User: The target is large ribosomal subunit protein uL1: MAIGKRLNKAREGVDREKLYPLAEAIKMVKERAKAKFDETIEVAINLGVDPRHADQMVRGVVTLPNGTGRTLRVGVFARGAKADEAKAAGADVVGAEDLVEKVQNGSIDFDRCIATPDMMPLVGRLGKVLGPRGLMPNPKIGTVTMDVTGAVKGAKGGSVEFRVEKAGILQAGVGKASFSEEKLVENIKALADAVSKAKPAGSKGTYIQRVAVSSTMGPGVKVEPGTILG

The starting nanobody, numbered sequentially along its chain, is: DVQLVESGGGLVQPGGSLRLSCAASGFTISSYWTGWFRQAPGKEREFIGSIFNDDGIKFYAVSEKGRFTISRDNSKNTLYLQMNSLRPEDTAVYYCAAVDDRRLYAEDYWGQGTLVTVSS

Computed backbone of the complex, before any changes:
């Protein structure tokens, strides 16, 4: 009696214990993304760490070469040549005193905020507005920078923050089901490279242990870990 | 009462060096973003370099490529600008500035400026 729905899923050609090469796993996940919306493709990586220990925490940010599929607006505080550079890099809003006034009046037409260091006297006035929204530029995360082109492209290219959870699992969205297989493969390899470079000194044994990919509504597919590297 | 007072300006020959000081009072300099600007006659104010409050991350304008060094002495509550290999085009009034970039609303503070003249 309880055979039908569970057996139908198992009979759809996914062996839950088999490790597939990355490209095949992505093809399988994309084929099974049947929702009426463009589903997110996620990767889960089991790391050989115990994140309860501070010397074994894994976290970082990686820019995905093909973006995440999310549309983000980038605002830049800059003057002169740096303002022109920001516009050329694809910033949605660029300005100095005029942008400060707009933001003070409640017009926040951006989801990411970048500033050149010379703008900090003006941008500092915006802490009341930008601070609660998490939009204050900061040199530690690269949103205060002289490299405006790189910062704008990184923000528009879909940087993804990754962080290992208590169970030793790292999860990240790497694109949409509508992305080509090649785009998803490139994104996943970029994430894997960043995770490998973030290996903590306290890590022992095999670092990348298990890998799976899934869509929002679809089944997970296990991946041969070696195929996400290189 | 927040104040910034620049000193150390003067006349120097091309190729020479000067060290500018910016004494801060009314706040702890290591808690603020601080920086140097200059304004030459007939030109707009130009960014030179800055140092951020926490771990002292520094930025420099591209045009200053290794000639200028910004630093601070937290025990003296003072910001410095070391200028080497000075050229006539470095002639300007030099200003220091500060803002508390950790507050939800912060005022920016500026010094009065100190004149640097580079001339043979």
């Amino acid at each position: 009696m309880a055979i039908g729905k569970r057996l139908n899923k198992a009979r759809e050609g996914v062996d839950r214990e088999k490790l597939y090469p990355l490209a095949e796993a992505i093809k399988m996940v994309k084929e099974r993304a049947k929702a009426k919306f463009d589903e997110t493709i996620e990767v889960a990586i089991n790391l050989g760490v115990d994140p309860r220990h501070a010397d074994q925490m894994v976290r970082g940010v990686v820019t995905l070469p093909n973006g995440t599929g999310r549309t983000l607006r980038v605002g830049v505080f800059a003057r002169g040549a740096k303002a022109d550079e920001a516009k050329a890099a694809g910033a949605d809003v660029v300005g100095a005193e005029d942008l400060v006034e707009k933001v003070q009046n409640g017009s926040i037409d951006f989801d990411r905020c970048i500033a050149t260091p010379d703008m900090m006297p003006l941008v500092g006035r915006l802490g009341k507005v930008l601070g609660p929204r998490g939009l204050m530029p900061n040199p530690k995360i690269g949103t205060v920078t002289m490299d405006v082109t790189g910062a704008v492209k990184g923000a528009k290219g879909g940087s993804v923050e990754f962080r290992v959870e208590k169970a030793g699992i790292l999860q990240a969205g790497v694109g949409k089901a509508s992305f080509s297989e090649e785009k998803l493969v490139e994104n996943i390899k970029a994430l894997a490279d960043a995770v490998s470079k973030a290996k903590p000194a306290g890590s022992k044994g095999t670092y990348i242990q298990r890998v799976a990919v899934s869509s929002t509504m679809g089944p997970g597919v296990k991946v041969e870990p070696g195929t996400i590297l290189g | 009462d927040v104040q910034l007072v620049e000193s150390g300006g003067g006349l120097v020959q091309p190729g020479g060096s000067l060290r500018l000081s910016c004494a801060a009072s009314g706040f702890t300099i290591s808690s603020y973003w601080t920086g140097w600007f200059r304004q030459a006659p007939g030109k707009e104010r130009e960014f030179i370099g800055s140092i951020f409050n926490d771990d002292g991350i520094k930025f420099y304008a591209v045009s200053e490529k290794g000639r200028f060094t910004i630093s601070r002495d937290n025990s003296k509550n003072t910001l410095y600008l070391q200028m080497n290999s000075l050229r006539p085009e470095d002639t300007a009034v030099y200003y220091c500035a500060a803002v508390d970039d950790r507050r939800l609303y912060a005022e920016d503070y500026w010094g009065q400026g100190t004149l640097v003249t580079v001339s043979s």

Expert: Every structure and binding effect discussed here is computed rather than measured.

User: How would you characterise the impact of the binder substitution D108->K on the bound state?

Expert: The bound state is predicted to be destabilised, so the starting design remains the baseline. D108, in CDR3, rests against target P121 and forms a salt bridge with target R125. The lysine variant cannot be placed reliably, but a positive charge facing that arginine would plausibly turn attraction into repulsion.

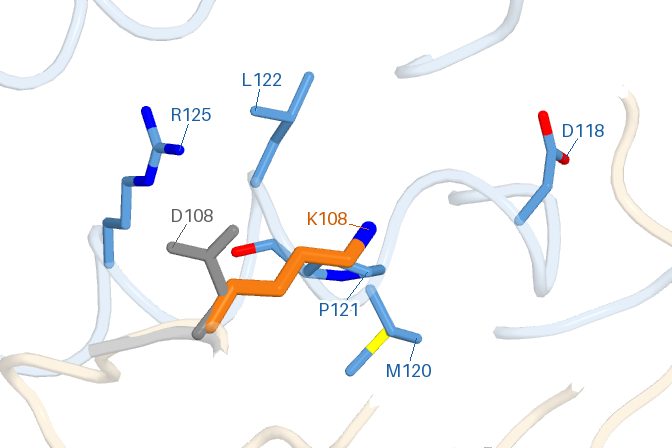
D108->K is overlaid on the earlier pose, with the old side chain gray, the new one orange and target residues, including P121 and R125, blue. These views use one predicted model apiece and draw its polar contacts as dashes; only those that persist from model to model count as bonds in the text.

User: Does W33->A/D108->I bring about stronger binding than the baseline's?

Expert: No, predicted binding weakens, and the baseline stays. W33, in CDR1, lies against target M120 and P121. Alanine removes that broad ring, while isoleucine cannot pair with target R125. The variant has no dependable pose, and either loss could be responsible.

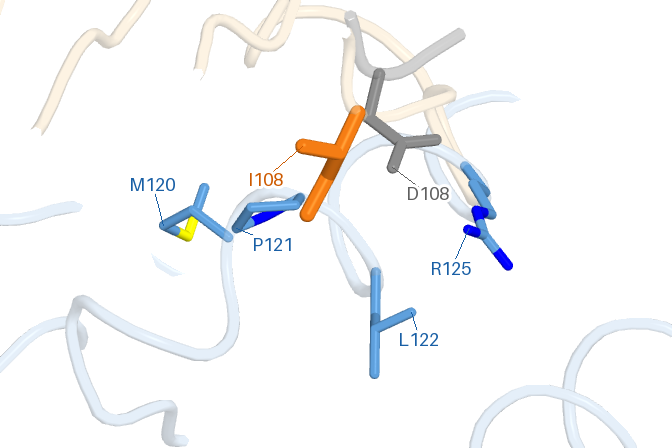
D108->I is overlaid on the earlier pose beside target P121 and R125.

User: Would one anticipate the N53->S/D55->P variant to bind less well than the baseline?

Expert: No, far better binding is predicted, and this becomes the baseline. Both positions are in CDR2. Neither asparagine nor serine at 53 keeps steady contact with the target. D55 only grazes target K140, whereas P55 packs against it; elsewhere, binder F37 loses target P121. Proline may offer the lysine's hydrocarbon stem a nonpolar surface and stiffen the loop, but the gain cannot be assigned to either substitution alone.

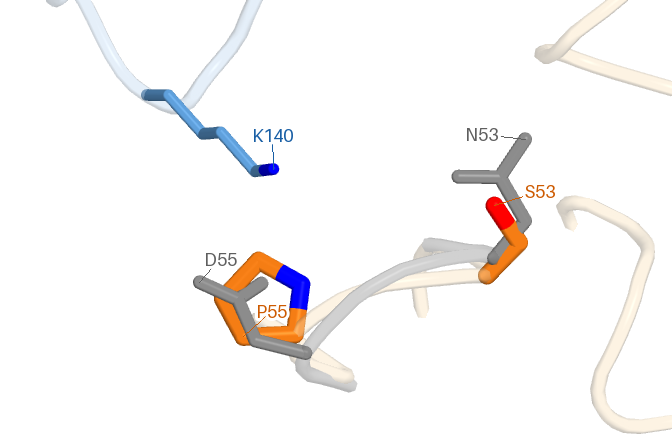
N53->S/D55->P is shown with target K140.

User: Suppose I introduce F59->D/L104->M. What happens to binding?

Expert: Predicted binding decreases sharply, so neither is kept. F59, in CDR2, spans target P117, P139, V144, T145 and M146, of which aspartate retains only P117 and M146. In CDR3, M104 keeps leucine's backbone hydrogen bond to target G127 and reaches P132, but loses the bond to K128. Binder P55 also leaves target K140, while binder F37 regains target P121. A charge on a largely nonpolar patch is a likely cost, though this step does not isolate it.

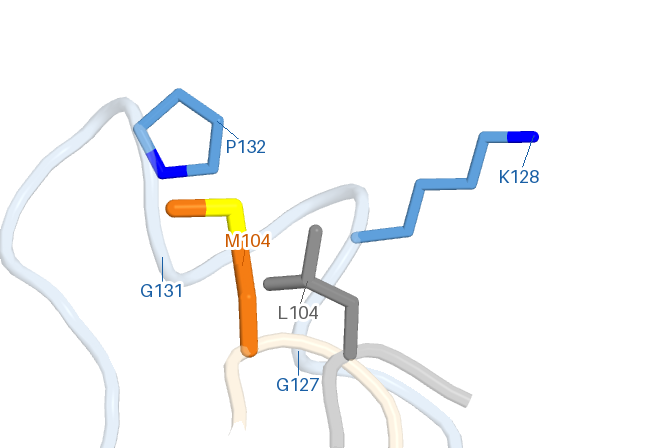
L104->M is shown with target G127, K128, G131 and P132.

User: Is binding preserved in the D54->S/D108->Q variant?

Expert: No, it is predicted to be reduced, and the baseline holds. D54, in CDR2, forms a salt bridge with target K140, which serine hardly reaches. Q108 stays against target P121 and hydrogen-bonds to its backbone, but lacks the salt bridge to R125. The new bond apparently cannot make up for the lost charge pairing.

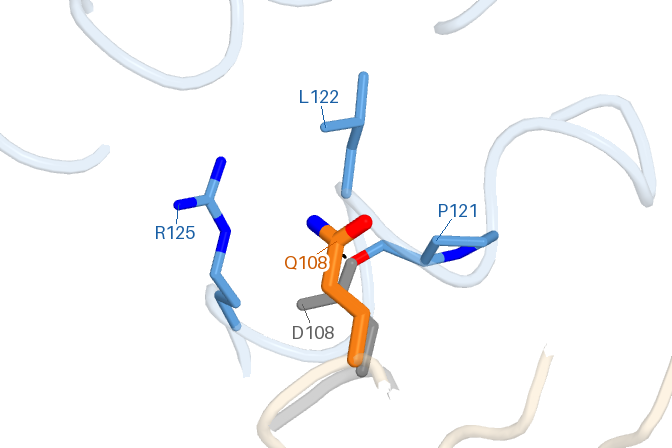
D108->Q is shown with target P121, L122 and R125.

User: How does F59->P affect the bound state?

Expert: The modelled bound state is greatly destabilised, so F59 stays. No reliable pose emerges. Proline probably cannot cover the target surface from P117 across to V144 and M146 as the phenyl ring does, and its constrained backbone may also distort this stretch of the binder.

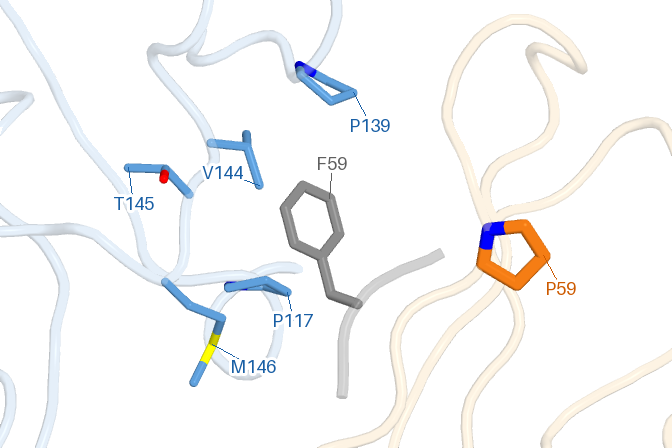
F59->P is overlaid on the earlier pose among target P117, P139, V144 and M146.

User: Does D54->W/L104->W give stronger binding than the baseline?

Expert: No, binding is expected to weaken, and the pair is dropped. W54 lies against target K140 but cannot form aspartate's salt bridge. W104 preserves the backbone hydrogen bonds to target G127 and K128 and adds contact with G131 and P132. The lost charge pair may outweigh the extra packing, although the bulk of either tryptophan could also matter.

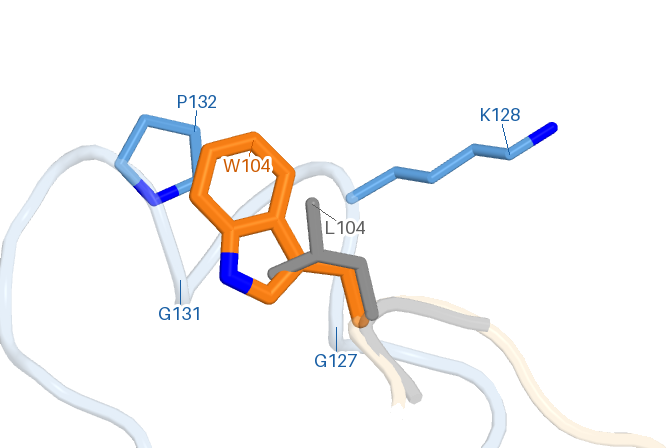
L104->W is shown with target G127, K128, G131 and P132.

User: Would one expect F52->V to bind less well than the baseline?

Expert: Yes, much weaker binding is expected, so F52 stays. This CDR2 ring contacts target M120, P139 and V144, and the valine variant cannot be positioned with confidence. Valine is also hydrophobic, which suggests that the site needs the reach and flat face of the ring.

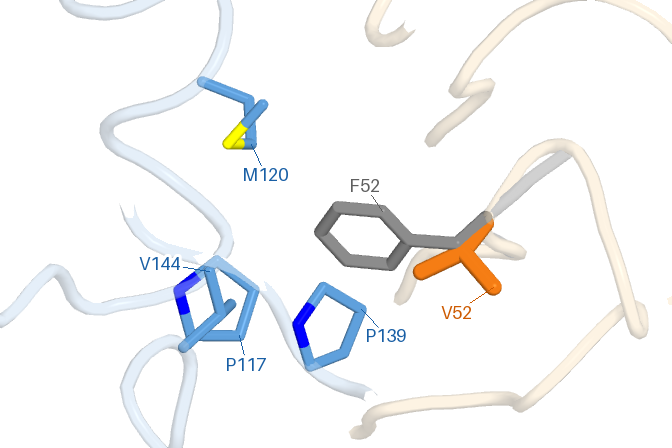
F52->V is overlaid on the earlier pose near target M120, P139 and V144.

User: What happens to binding if I introduce V99->G?

Expert: Predicted binding falls steeply, and V99 is retained. This CDR3 valine sits against target P121; with glycine, there is no trustworthy pose. Removing the side chain probably leaves a gap beside the proline ring and may make the loop more flexible, and so costlier to order on binding.

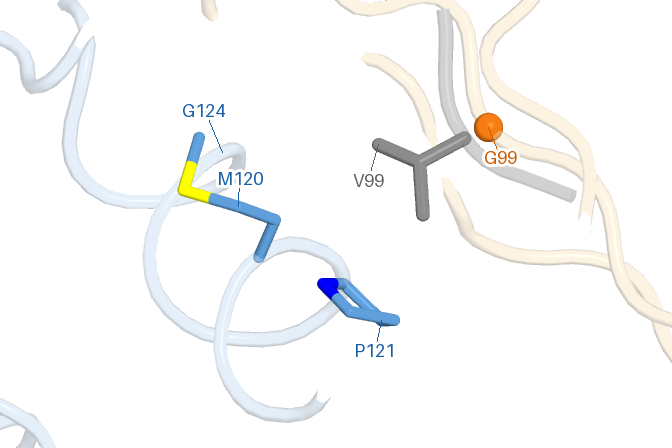
V99->G is shown with target M120, P121 and G124.

User: Is binding preserved with L104->Y?

Expert: Yes, it is essentially preserved in the prediction, and the baseline keeps leucine. Both residues make backbone hydrogen bonds with target G127 and K128 and lie against G127. Tyrosine adds packing with target K128 and G131 to no clear benefit, suggesting that the backbone pairing matters more here than extra side-chain surface.

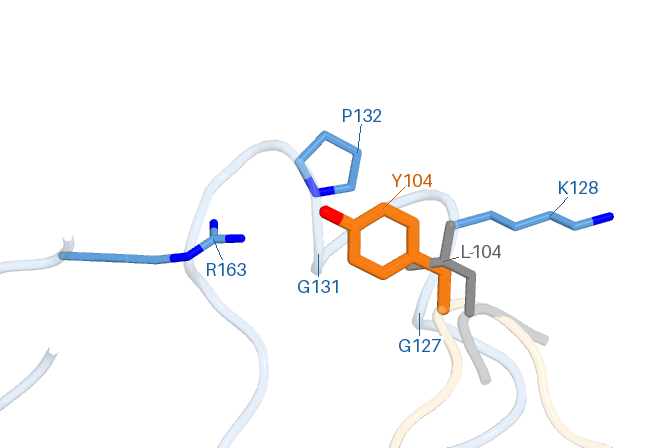
L104->Y is shown with target G127, K128 and G131.

User: How would you characterise the impact of D108->N?

Expert: The bound state is predicted to be destabilised, so D108 stays. Asparagine still touches target P121 and gains a hydrogen bond to its backbone, but the salt bridge to R125 disappears. Because asparagine is nearly the same size as aspartate, this single substitution points to the negative charge as the useful feature.

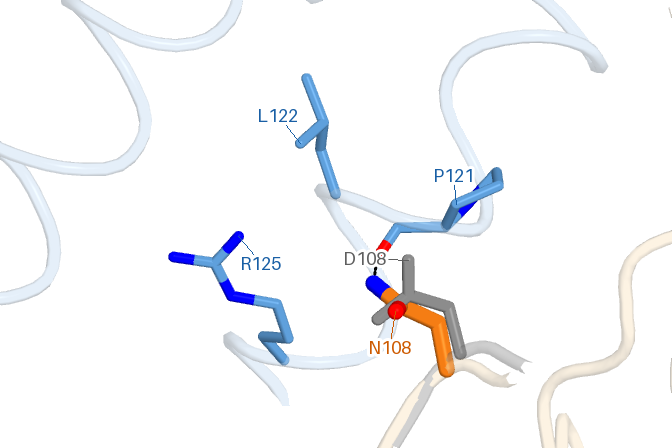
D108->N is shown with target P121, L122 and R125.

User: Does F59->Y/L104->D bring about stronger binding?

Expert: No, computed binding weakens, and neither is carried forward. Y59 holds target P117 and M146 but loses P139, V144 and T145. D104 touches target G131 and gives up the backbone bonds to G127 and K128. Binder P55 loses target K140, while binder F37 picks up target P121. The added hydroxyl may fit the nonpolar patch poorly, or aspartate may displace CDR3; their effects cannot be separated here.

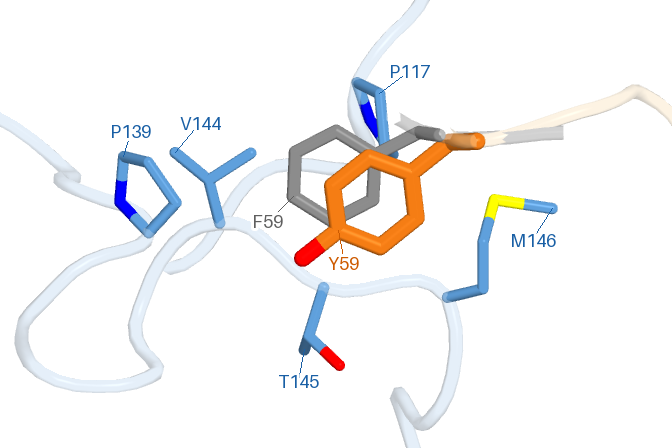
F59->Y is shown with target P117, P139, V144, T145 and M146.

User: Would one anticipate A106->F to bind less well than the baseline?

Expert: Yes, weaker binding is predicted, so alanine remains. A106, in CDR3, makes a backbone hydrogen bond with target G124. Phenylalanine contacts target M120, G124 and M136, but that bond is lost. A small side chain probably lets the backbones approach closely, which seems worth more than the added packing.

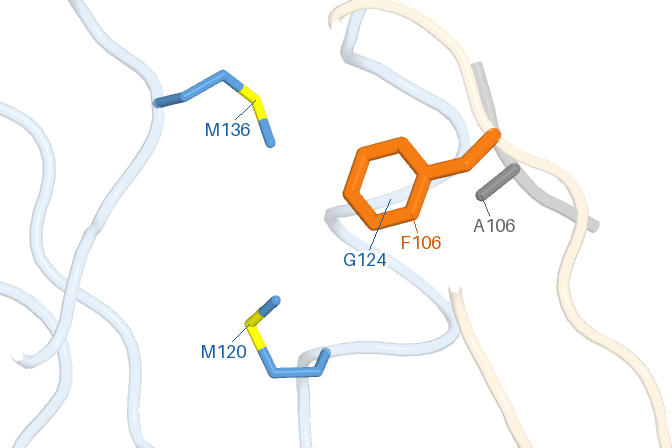
A106->F is shown with target M120, G124 and M136.

User: Say I introduce W33->S/D108->V. What happens to binding?

Expert: It is predicted to decrease greatly, leaving the baseline unchanged. The variant has no reliable placement. Serine is unlikely to replace tryptophan's cover over target M120 and P121, and valine offers no charge to target R125. Both may contribute, so the share due to W33 is uncertain.

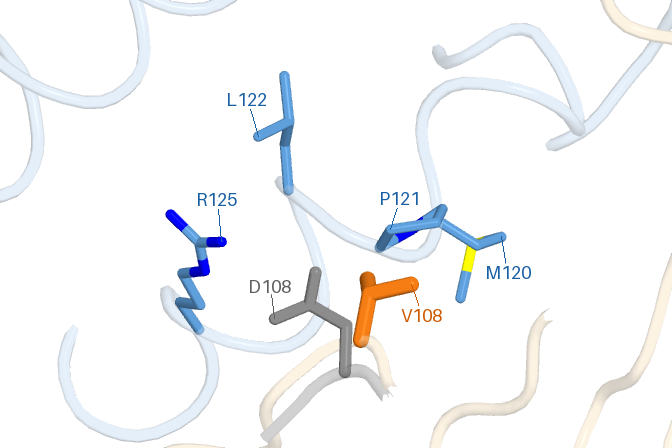
D108->V is overlaid on the earlier pose beside target P121 and R125.

User: Is binding preserved in the F59->L/D108->N variant?

Expert: No, predicted binding is much reduced, and the pair is set aside. L59 keeps target P117 and V144 but loses P139, T145 and M146, while binder F52 gains target P117. N108 again trades its salt bridge for a hydrogen bond to the backbone of target P121. Since D108->N alone costs less, leucine probably adds to the loss by covering less of the patch.

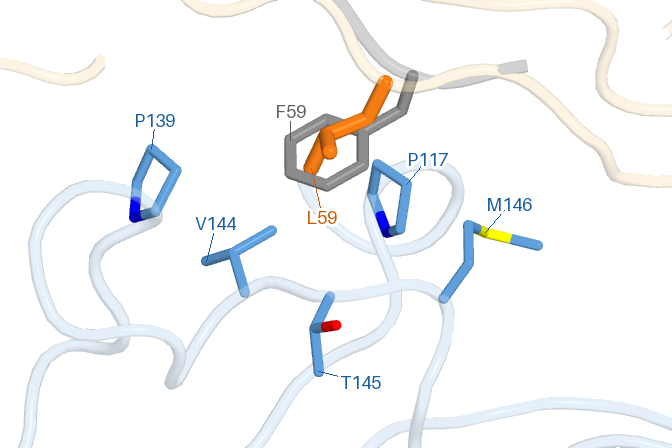
F59->L is shown with target P117, P139, V144, T145 and M146.

User: What is the impact of D101->L on the bound state?

Expert: The bound state is predicted to be stabilised, and this variant becomes the baseline. D101, in CDR3, only brushes target M120, whereas leucine settles against it. A nonpolar side chain plausibly suits methionine better than a carboxylate, which is costly to strip of water. The gain comes even though binder L104, Y105 and W110 lose packing against target G127, K128 and P121, respectively.

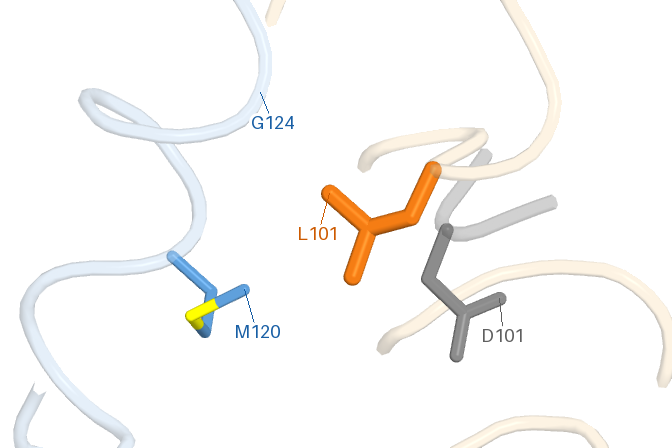
D101->L is shown with target M120 and G124.

User: Does F52->V bring about stronger binding on this baseline?

Expert: No, predicted binding weakens greatly, so F52 is kept. Valine retains target P139 but loses M120 and V144, and binder F59 loses target T145. Binder Y105 and W110 regain target K128 and P121, respectively, without rescuing the result. As in the earlier step, valine appears too short to bridge this surface.

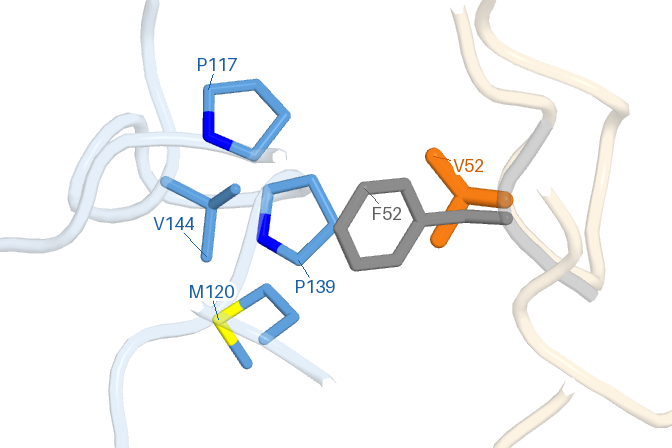
F52->V is shown with target P117, M120, P139 and V144.

User: Which design is best overall?

Expert: The variant carrying N53->S/D55->P/D101->L ranks highest. It is predicted to bind far better than the start, with moderate confidence in its modelled interface.

Its sequence is: DVQLVESGGGLVQPGGSLRLSCAASGFTISSYWTGWFRQAPGKEREFIGSIFSDPGIKFYAVSEKGRFTISRDNSKNTLYLQMNSLRPEDTAVYYCAAVDLRRLYAEDYWGQGTLVTVSS

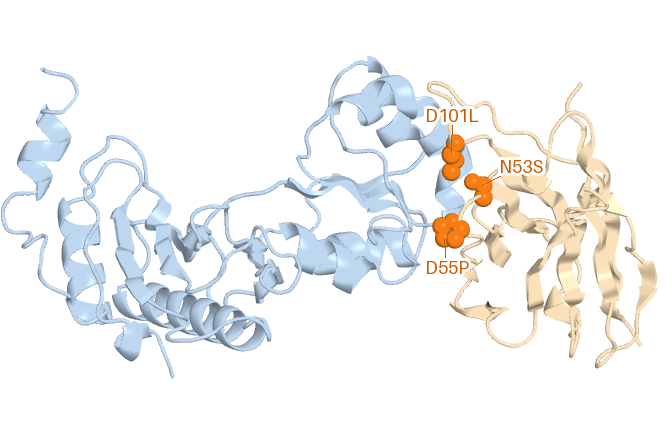
The whole complex is shown with the target pale blue, the binder pale orange and the side chains of N53->S/D55->P/D101->L as orange spheres.

User: What does this target want from a binder?

Expert: The predictions favor broad nonpolar coverage. Binder F52 and F59 spread phenyl rings over the target patch around P139 and V144, while binder W33, V99 and L101 cover target M120 and P121. The binder's framework residues F37 and F47 meet target D118, though neither is varied. In CDR2, S53 and P55 are favored as a pair, with the proline against target K140.

Around that core, they favor a negative charge at binder 108 facing target R125 and, less certainly, at binder 54 facing target K140. CDR3 also pairs its backbone with the target's: binder 104, which accepts leucine or tyrosine, bonds to target G127 and K128, and a small alanine at binder 106 bonds to target G124.

On the binder, the predictions argue against shrinking the aromatic side chains, removing the side chain at 99, neutralising or reversing the charge at 108, and adding bulk at the expense of a backbone hydrogen bond.